Researcher: A tryptophan on a helix, beside a phenylalanine and near several acidic side chains, marks this site on a DUF7674 domain-containing protein from Pseudooceanicola atlanticus.

The target is: MLTRKTMIAPLLDTHPALDAPWQAFRDEWEHLPPEEYPLYLFMEDLVGECSALLHRGDEAAVQAIFDVLETWLTQGDKYVTDCAIVGFIEDMQNTNLHGSGTRPDQFRRFLGPQGRIFWRKVDRFWSHGEIITDDRR

The starting nanobody is: QVQLVESGGGLVQPGGRLRLSCAASGFDFSLFFMQWYRQSPGTERELVAAINGRGNRTDYGDSVKGRFTISRDNAKTTVYLEMNSLKPEDTATYYCSAAYVGERYWGRGTQVTVSS

The two are predicted to dock like this:
Amino acid sequence: MLTRKTMIAPLLDTHPALDAPWQAFRDEWEHLPPEEYPLYLFMEDLVGECSALLHRGDEAAVQAIFDVLETWLTQGDKYVTDCAIVGFIEDMQNTNLHGSGTRPDQFRRFLGPQGRIFWRKVDRFWSHGEIITDDRR
Amino acid sequence: QVQLVESGGGLVQPGGRLRLSCAASGFDFSLFFMQWYRQSPGTERELVAAINGRGNRTDYGDSVKGRFTISRDNAKTTVYLEMNSLKPEDTATYYCSAAYVGERYWGRGTQVTVSS
């Protein structure tokens, strides 16, 4: 079971490009204990890095990051799964966060089974006001 | 206990403007999506506008795009709806809603009446 304390380590293992953004995030929030870092805010930085990686054609790196997303959704506790859904997936759908000019739809093909379910639920929240539910819990 | 309290409704002439506020308490406001809905007698509740927790994504119902603006102030735990170029068709009770994964809360509503 992945927790708030353990969810970032597998992400950092996907690609060294994430090391500098993660260090910058830690520096910004150094006044808090590490277990209290607002990790949902780091998801914005992660979307920006995914945009940059895809823009330069590194699809393998993007897929590795999205495989971690699927691990968060399948093996995470409530904090980790909520962060994956309303942090990462929600931010990935936000066109304003695609700093290298990518579009959200370009990332749909990297989603695993749980990622596709929650991508649709977030999309339906915005388009139809449907509450986002985690039916597995 | 969760509370959502709308204010700023009233009577206004066509073409006028109003600003609605919704003061929130009892939950971690900065994590929640905030929404405005409206309902006229005899109709279903209609989504008007939505904004995410940090305020960097918004969306609007087709009938209000370009005229209404949703915003939030997380320090004051308050969401706003700026309504411009008001039309008689905008007459409704306006409800504030807060949503998260598996959770939704509603305010009591505030009346907006657009009439000459």
């Amino acid at each position: 079971m992945l927790t708030r304390k353990t969810m970032i380590a597998p992400l950092l293992d996907t690609h060294p490009a994430l090391d500098a953004p993660w260090q910058a995030f830690r520096d910004e929030w150094e006044h808090l204990p590490p277990e209290e870092y607002p990790l949902y805010l780091f998801m914005e930085d992660l979307v920006g890095e995914c945009s940059a990686l895809l823009h330069r054609g590194d699809e393998a790196a993007v897929q590795a990051i999205f495989d971690v997303l699927e691990t968060w959704l399948t093996q995470g506790d409530k904090y980790v799964t909520d962060c994956a859904i309303v942090g990462f997936i929600e931010d990935m759908q936000n066109t304003n966060l695609h700093g290298s000019g990518t579009r959200p739809d370009q990332f749909r093909r990297f989603l695993g089974p749980q990622g596709r379910i929650f991508w649709r639920k977030v999309d339906r929240f915005w388009s139809h006001g449907e509450i986002i539910t985690d039916d597995r819990r | 206990q969760v509370q959502l309290v709308e204010s700023g409704g009233g009577l206004v002439q066509p073409g006028g403007r109003l600003r609605l506020s919704c003061a929130a308490s009892g939950f971690d406001f900065s994590l929640f999506f905030m929404q405005w809905y409206r309902q006229s007698p005899g109709t279903e509740r209609e989504l008007v506008a939505a904004i995410n927790g940090r305020g960097n994504r918004t969306d609007y119902g087709d009938s209000v795009k370009g005229r209404f603006t949703i915003s939030r102030d997380n320090a004051k735990t308050t969401v706003y709806l700026e309504m411009n170029s008001l039309k008689p068709e905008d007459t409704a009770t306006y409800y504030c809603s807060a949503a998260y994964v598996g959770e939704r809360y509603w305010g009591r509503g505030t009346q907006v009446t657009v009439s000459s």

How do they meet?

Modeller: That tryptophan, target W126, lies against the binder's CDR1 and CDR2 loops, while CDR3 reaches target D82 and I132. Numbering is sequential along each chain, not an antibody scheme. All structures and binding effects here are computed, and none is measured. Each mutant is compared with the parent, the best design so far.

Researcher: What do L31F in CDR1 and R54K in CDR2 do?

Modeller: The mutant ranks lower. Phenylalanine rests against target Y40 as leucine did. Lysine keeps arginine's bonds to target D91 and the Y40 backbone, adding a salt bridge to E44. Binder R57 loses contact with target N94, but the contacts offer no clear explanation.

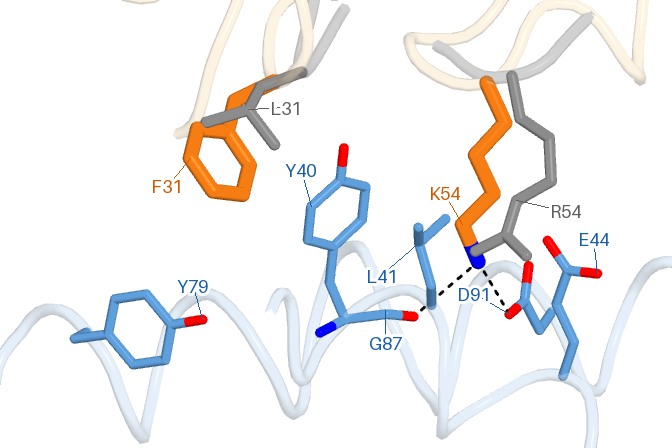
R54K and L31F near target Y40, E44 and D91, with old side chains gray, new ones orange and target residues blue. In every panel, a dashed line is a polar contact in that particular model; a bond that most other predictions lack is treated as absent in the text.

Researcher: And I51H with R57I, both in CDR2?

Modeller: They are predicted to diminish binding sharply, and the binder cannot be placed reliably. In the parent, I51 only grazes target W126, whereas R57 pairs with target E90 and lies along Q93, N94 and W126. Isoleucine cannot form that salt bridge, a plausible cost.

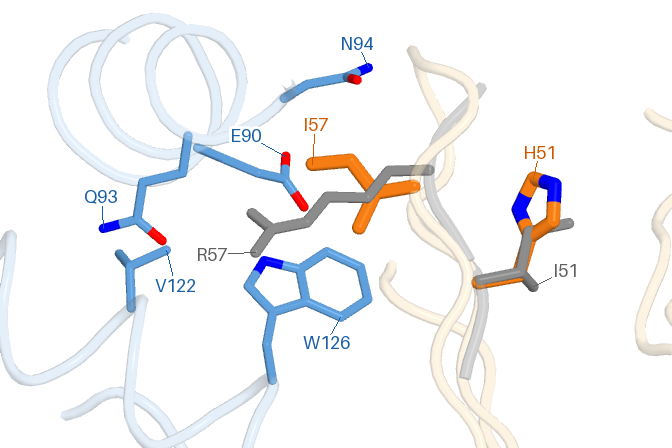
R57I and I51H with target E90, Q93, N94 and W126.

Researcher: What about L31T with E103D in CDR3?

Modeller: The calculation strongly disfavors them. Threonine hardly reaches target Y40, which leucine leaned on, while either acid at 103 just brushes target I131. Lost hydrophobic contact may contribute.

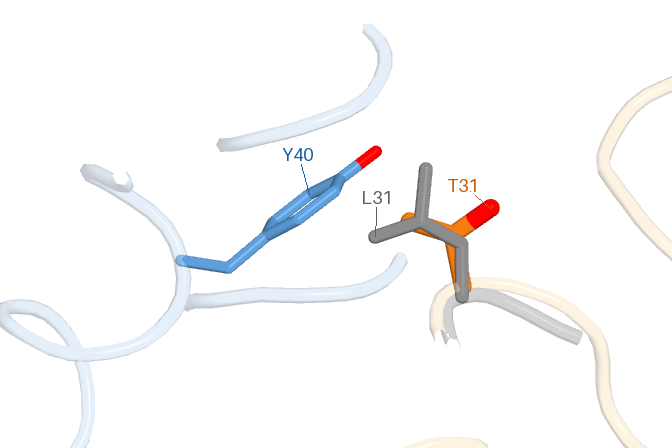
L31T beside target Y40.

Researcher: How do S30Q and L31F fare in CDR1?

Modeller: This mutant ranks far lower. Serine had no stable contact, glutamine skims target Y40, and position 31 stays against that ring. The contacts do not explain so large a drop.

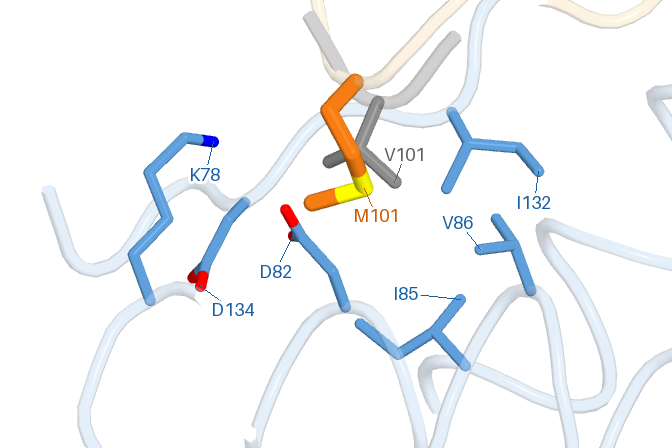
V101M among target K78, D82, I85, V86 and I132.

Researcher: To keep the order, N52H in CDR2 with V101M in CDR3 comes just before that CDR1 pair. What is its outcome?

Modeller: It is a much poorer predicted binder, with no dependable placement. N52 hydrogen-bonded to target E90 beside W126, and V101 sat against target D82 and I132. Both replacements are larger, so either might crowd the interface.

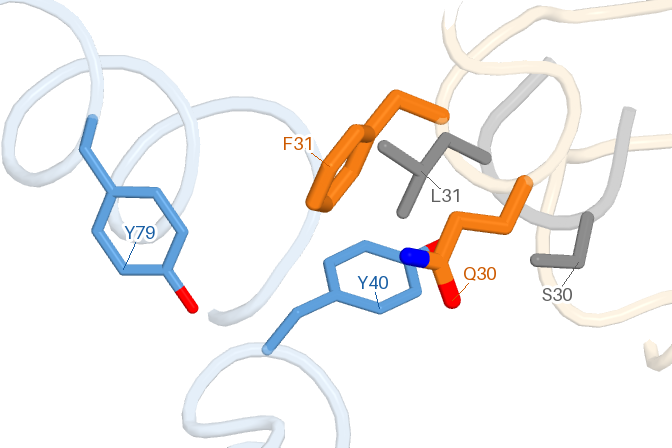
L31F and S30Q near target Y40 and Y79.

Researcher: What happens with R57Q and D59N in CDR2?

Modeller: The predicted effect is strongly negative, and the complex becomes uncertain. Both original residues touched target W126, and both replacements are neutral. As with R57I, losing the charge that pairs with target E90 is a likely factor.

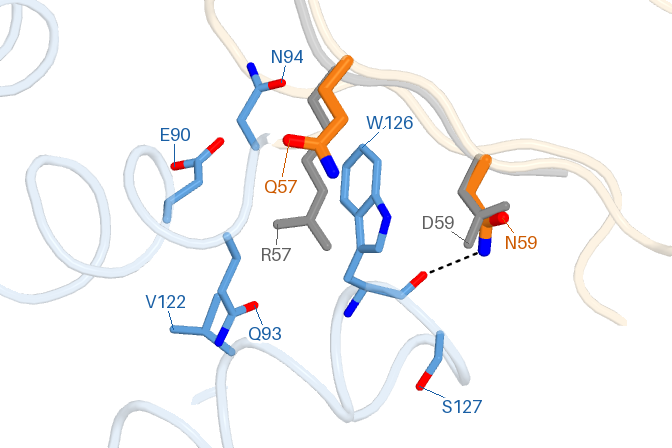
R57Q and D59N with target E90, N94 and W126.

Researcher: And L31D with Y100F in CDR3?

Modeller: The pair ranks lower. Aspartate gives up most of leucine's contact with target Y40. Phenylalanine still covers target D82 and V86 but lacks the hydroxyl that bonded to D82. Either loss could matter.

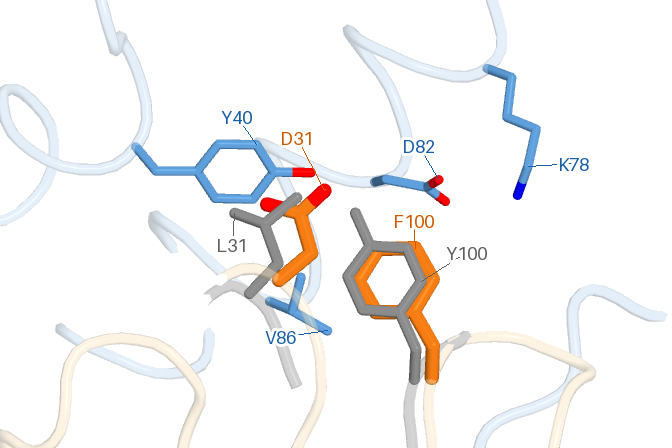
Y100F and L31D with target Y40, D82 and V86.

Researcher: What if L31F accompanies A99N in CDR3?

Modeller: That is disfavored by the calculation. The positions keep their respective target partners, Y40 and F125, but binder F33 loses target I132 and binder R57 loses target N94. The larger side chains may shift the fit.

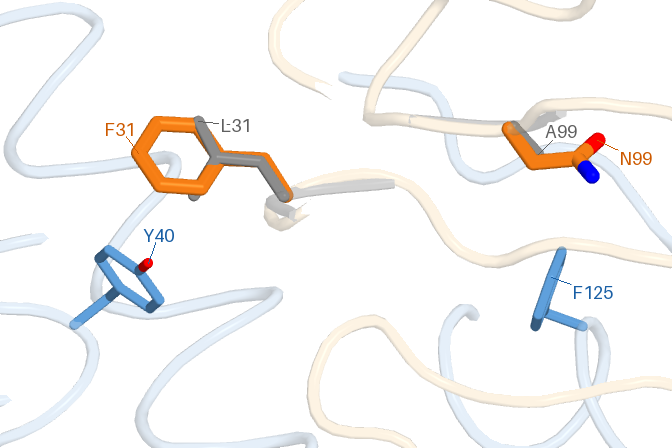
L31F and A99N beside target Y40 and F125.

Researcher: How about S30G with N52S?

Modeller: They are predicted to diminish binding. Position 30 still has no lasting contact. Serine at 52 touches target W126 but drops asparagine's hydrogen bond to E90, and binder R57 loses its salt bridge there too. This suggests N52 helps position R57. New contacts from binder R54 to target Y40 and V86 apparently do not compensate.

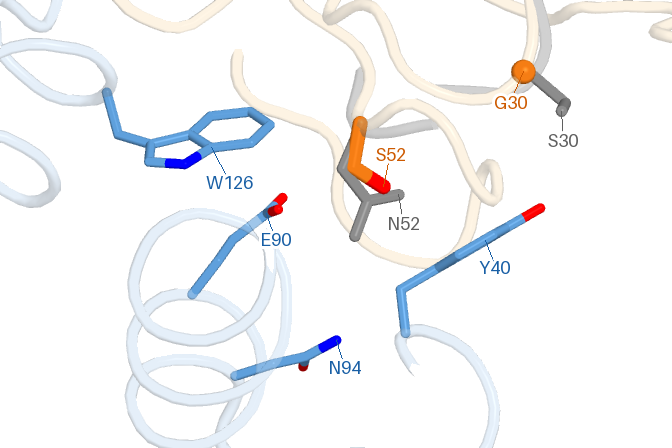
N52S and S30G with target Y40, E90 and W126.

Researcher: What do N56F and D59A do in CDR2?

Modeller: The mutant ranks much lower. Position 56 trades a backbone hydrogen bond to target N94 for simple packing, while alanine retains contact with target W126. Binder R57 loses target E90's salt bridge and its N94 contact, and binder V101 leaves target D82, so the disturbance seems to spread.

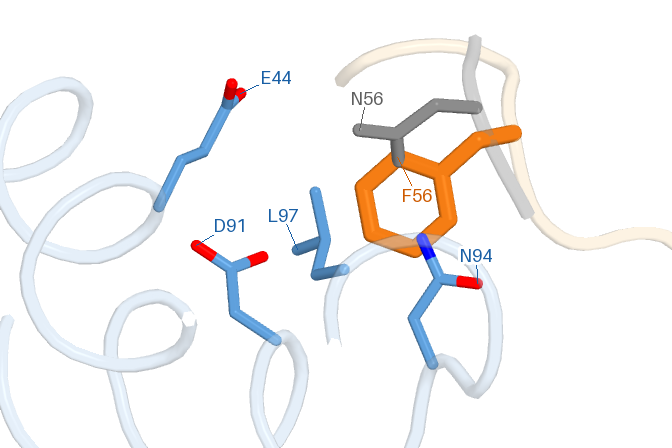
N56F near target E44, D91, N94 and L97.

Researcher: And A50W with D59V, also in CDR2?

Modeller: The calculation heavily disfavors them and finds no trustworthy arrangement. Both parent residues lie against target W126. A tryptophan may not fit where alanine's methyl did, though valine could share the blame.

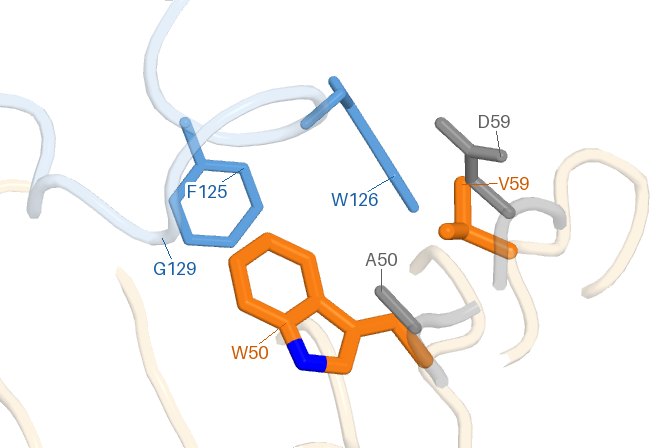
A50W and D59V with target F125, W126 and G129.

Researcher: What about I51M with N56Y?

Modeller: The predicted effect is again strongly negative, leaving the binder's position unresolved. I51 had marginal contact with target W126, and N56 bonded through its backbone to target N94. Together with N56F, this hints that an aromatic ring suits position 56 poorly.

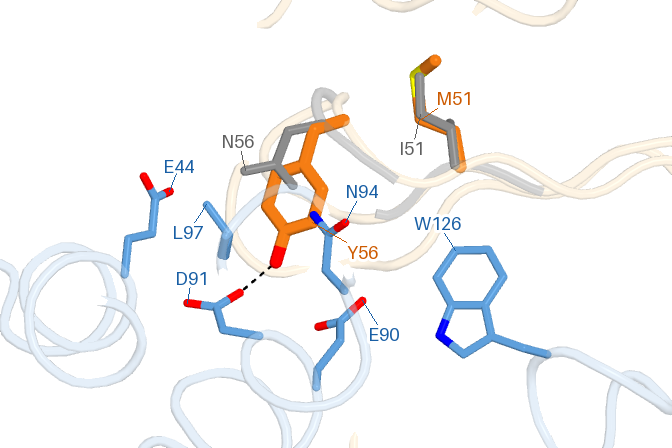
N56Y and I51M with target E44, N94 and W126.

Researcher: How do V101I and R104Q fare in CDR3?

Modeller: They are predicted to boost binding, and this mutant becomes the parent. Isoleucine keeps valine's contacts with target D82 and I132 and also reaches I85, V86 and T133. Glutamine gives up arginine's hydrogen bond to the target G129 backbone and just brushes I131. Better filling of a largely hydrophobic patch is a likely reason, although neither mutation is isolated.

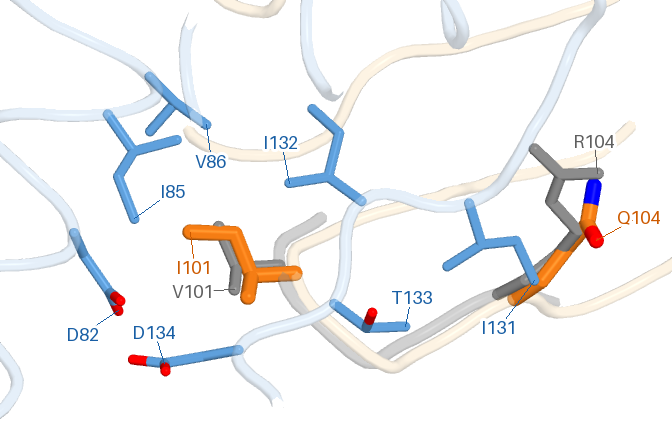
V101I and R104Q with target I85, V86, I131 and I132.

Researcher: From that parent, what do I51S and I101P do?

Modeller: They give a far poorer predicted binder. Position 51 still only grazes target W126. Proline keeps target V86 and I132 but loses D82, I85 and T133, and its ring may also distort the loop.

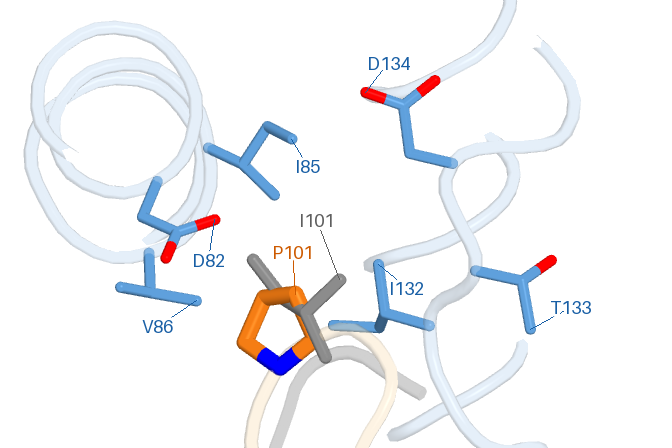
I101P among target D82, I85, V86 and I132.

Researcher: And F33V in CDR1 with I51P?

Modeller: The mutant ranks far lower, with no reliable bound structure. F33 spanned target V86, E90, F125, W126 and I132, a surface valine is probably too small to cover. Proline may also strain the backbone at the start of CDR2.

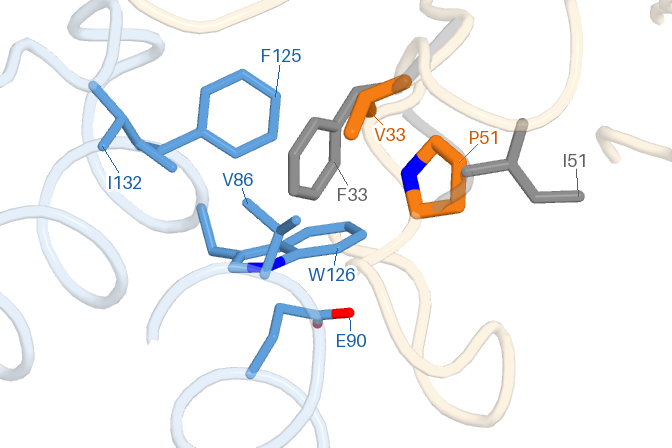
F33V and I51P laid onto the parent's pose, with target V86, E90, F125, W126 and I132.

Researcher: What happens with A50G and I101T?

Modeller: Predicted binding is greatly diminished. Glycine nearly loses alanine's contact with target W126. Threonine hydrogen-bonds to target K78 and D82 but abandons I85, V86 and T133. Binder Y100 also loses its bond to target D82, and binder F33 its contact with target I132. The new polar bonds seem a poor exchange.

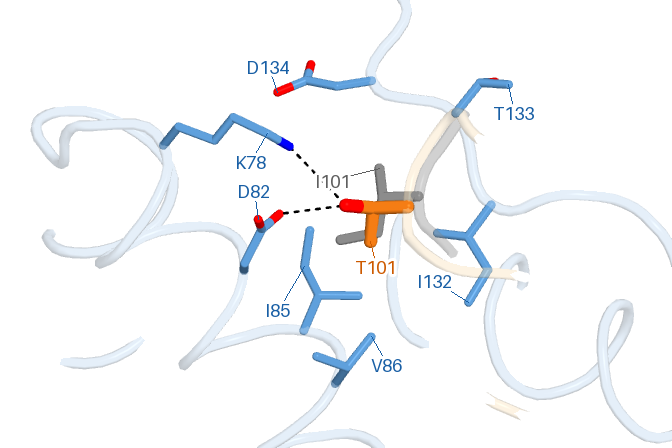
I101T with target K78, D82, I85 and I132.

Researcher: How about R54S with Y100F?

Modeller: The predicted effect is about neutral, so the parent stays. Its R54 bonds to the target Y40 backbone and forms salt bridges with E44 and D91, whereas serine scarcely meets E44. Phenylalanine keeps the ring's packing without the bond to target D82. These polar links appear dispensable, unless the mutations offset each other.

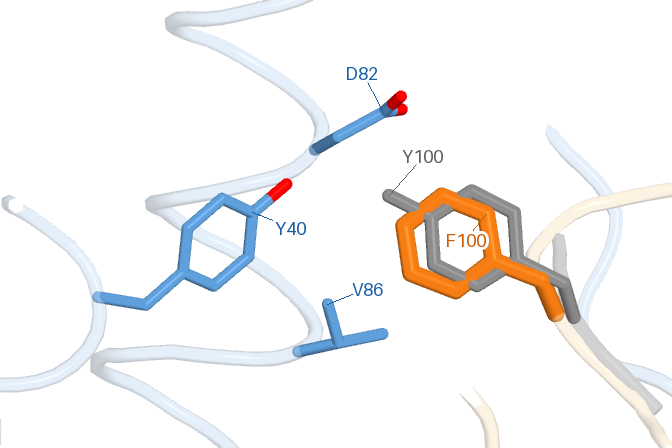
Y100F near target Y40, D82 and V86.

Researcher: And R54Q with G102N in CDR3?

Modeller: This mutant ranks higher and becomes the parent. Glutamine rests against target E44, without arginine's salt bridges or hydrogen bond. Asparagine preserves glycine's backbone pairing with target I132, and adds packing and a hydrogen bond at D134, the latter to its backbone. Binder Y100 gains a hydrogen bond to target Y40. A longer hold on the target loop may help, but either mutation could contribute.

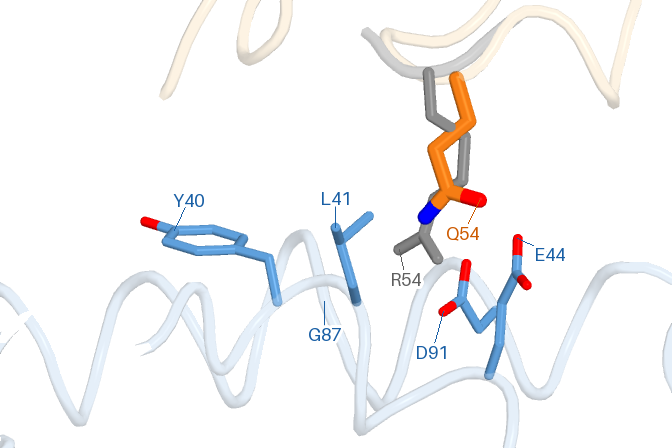
R54Q near target Y40, L41, E44 and D91.

Researcher: Which design is best overall?

Modeller: The one carrying R54Q, V101I, G102N and R104Q, which ranks far higher than the start and has a confidently predicted interface.

Its sequence is: QVQLVESGGGLVQPGGRLRLSCAASGFDFSLFFMQWYRQSPGTERELVAAINGQGNRTDYGDSVKGRFTISRDNAKTTVYLEMNSLKPEDTATYYCSAAYINEQYWGRGTQVTVSS

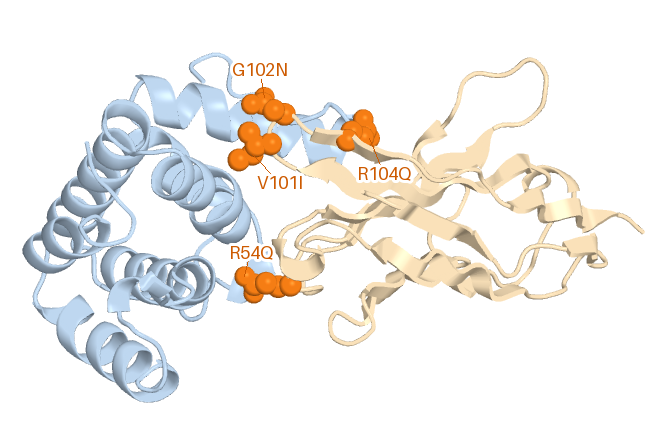
The whole final complex, with the target pale blue, the binder pale orange and side chains that differ from the start as orange spheres.

Researcher: What does this target want from a binder?

Modeller: The predictions favor a close fit around target F125 and W126, with the binder supplying aromatic F33 and small A50 and A99. Alongside, target E90 takes a hydrogen bond from binder N52 and a salt bridge from binder R57. Leucine at binder position 31 suits target Y40. In CDR3, they favor isoleucine at 101 against target I85 and V86, and asparagine at 102 bonding to the target loop's backbone. Despite the site's acidity, neutral glutamine serves at binder positions 54 and 104.

Because the mutations come in pairs, each preference is an inference. The predictions argue against bulk at binder position 50, aromatics at 56, replacing N52, shrinking F33, removing the charge at 57 or 59, and proline or threonine at 101.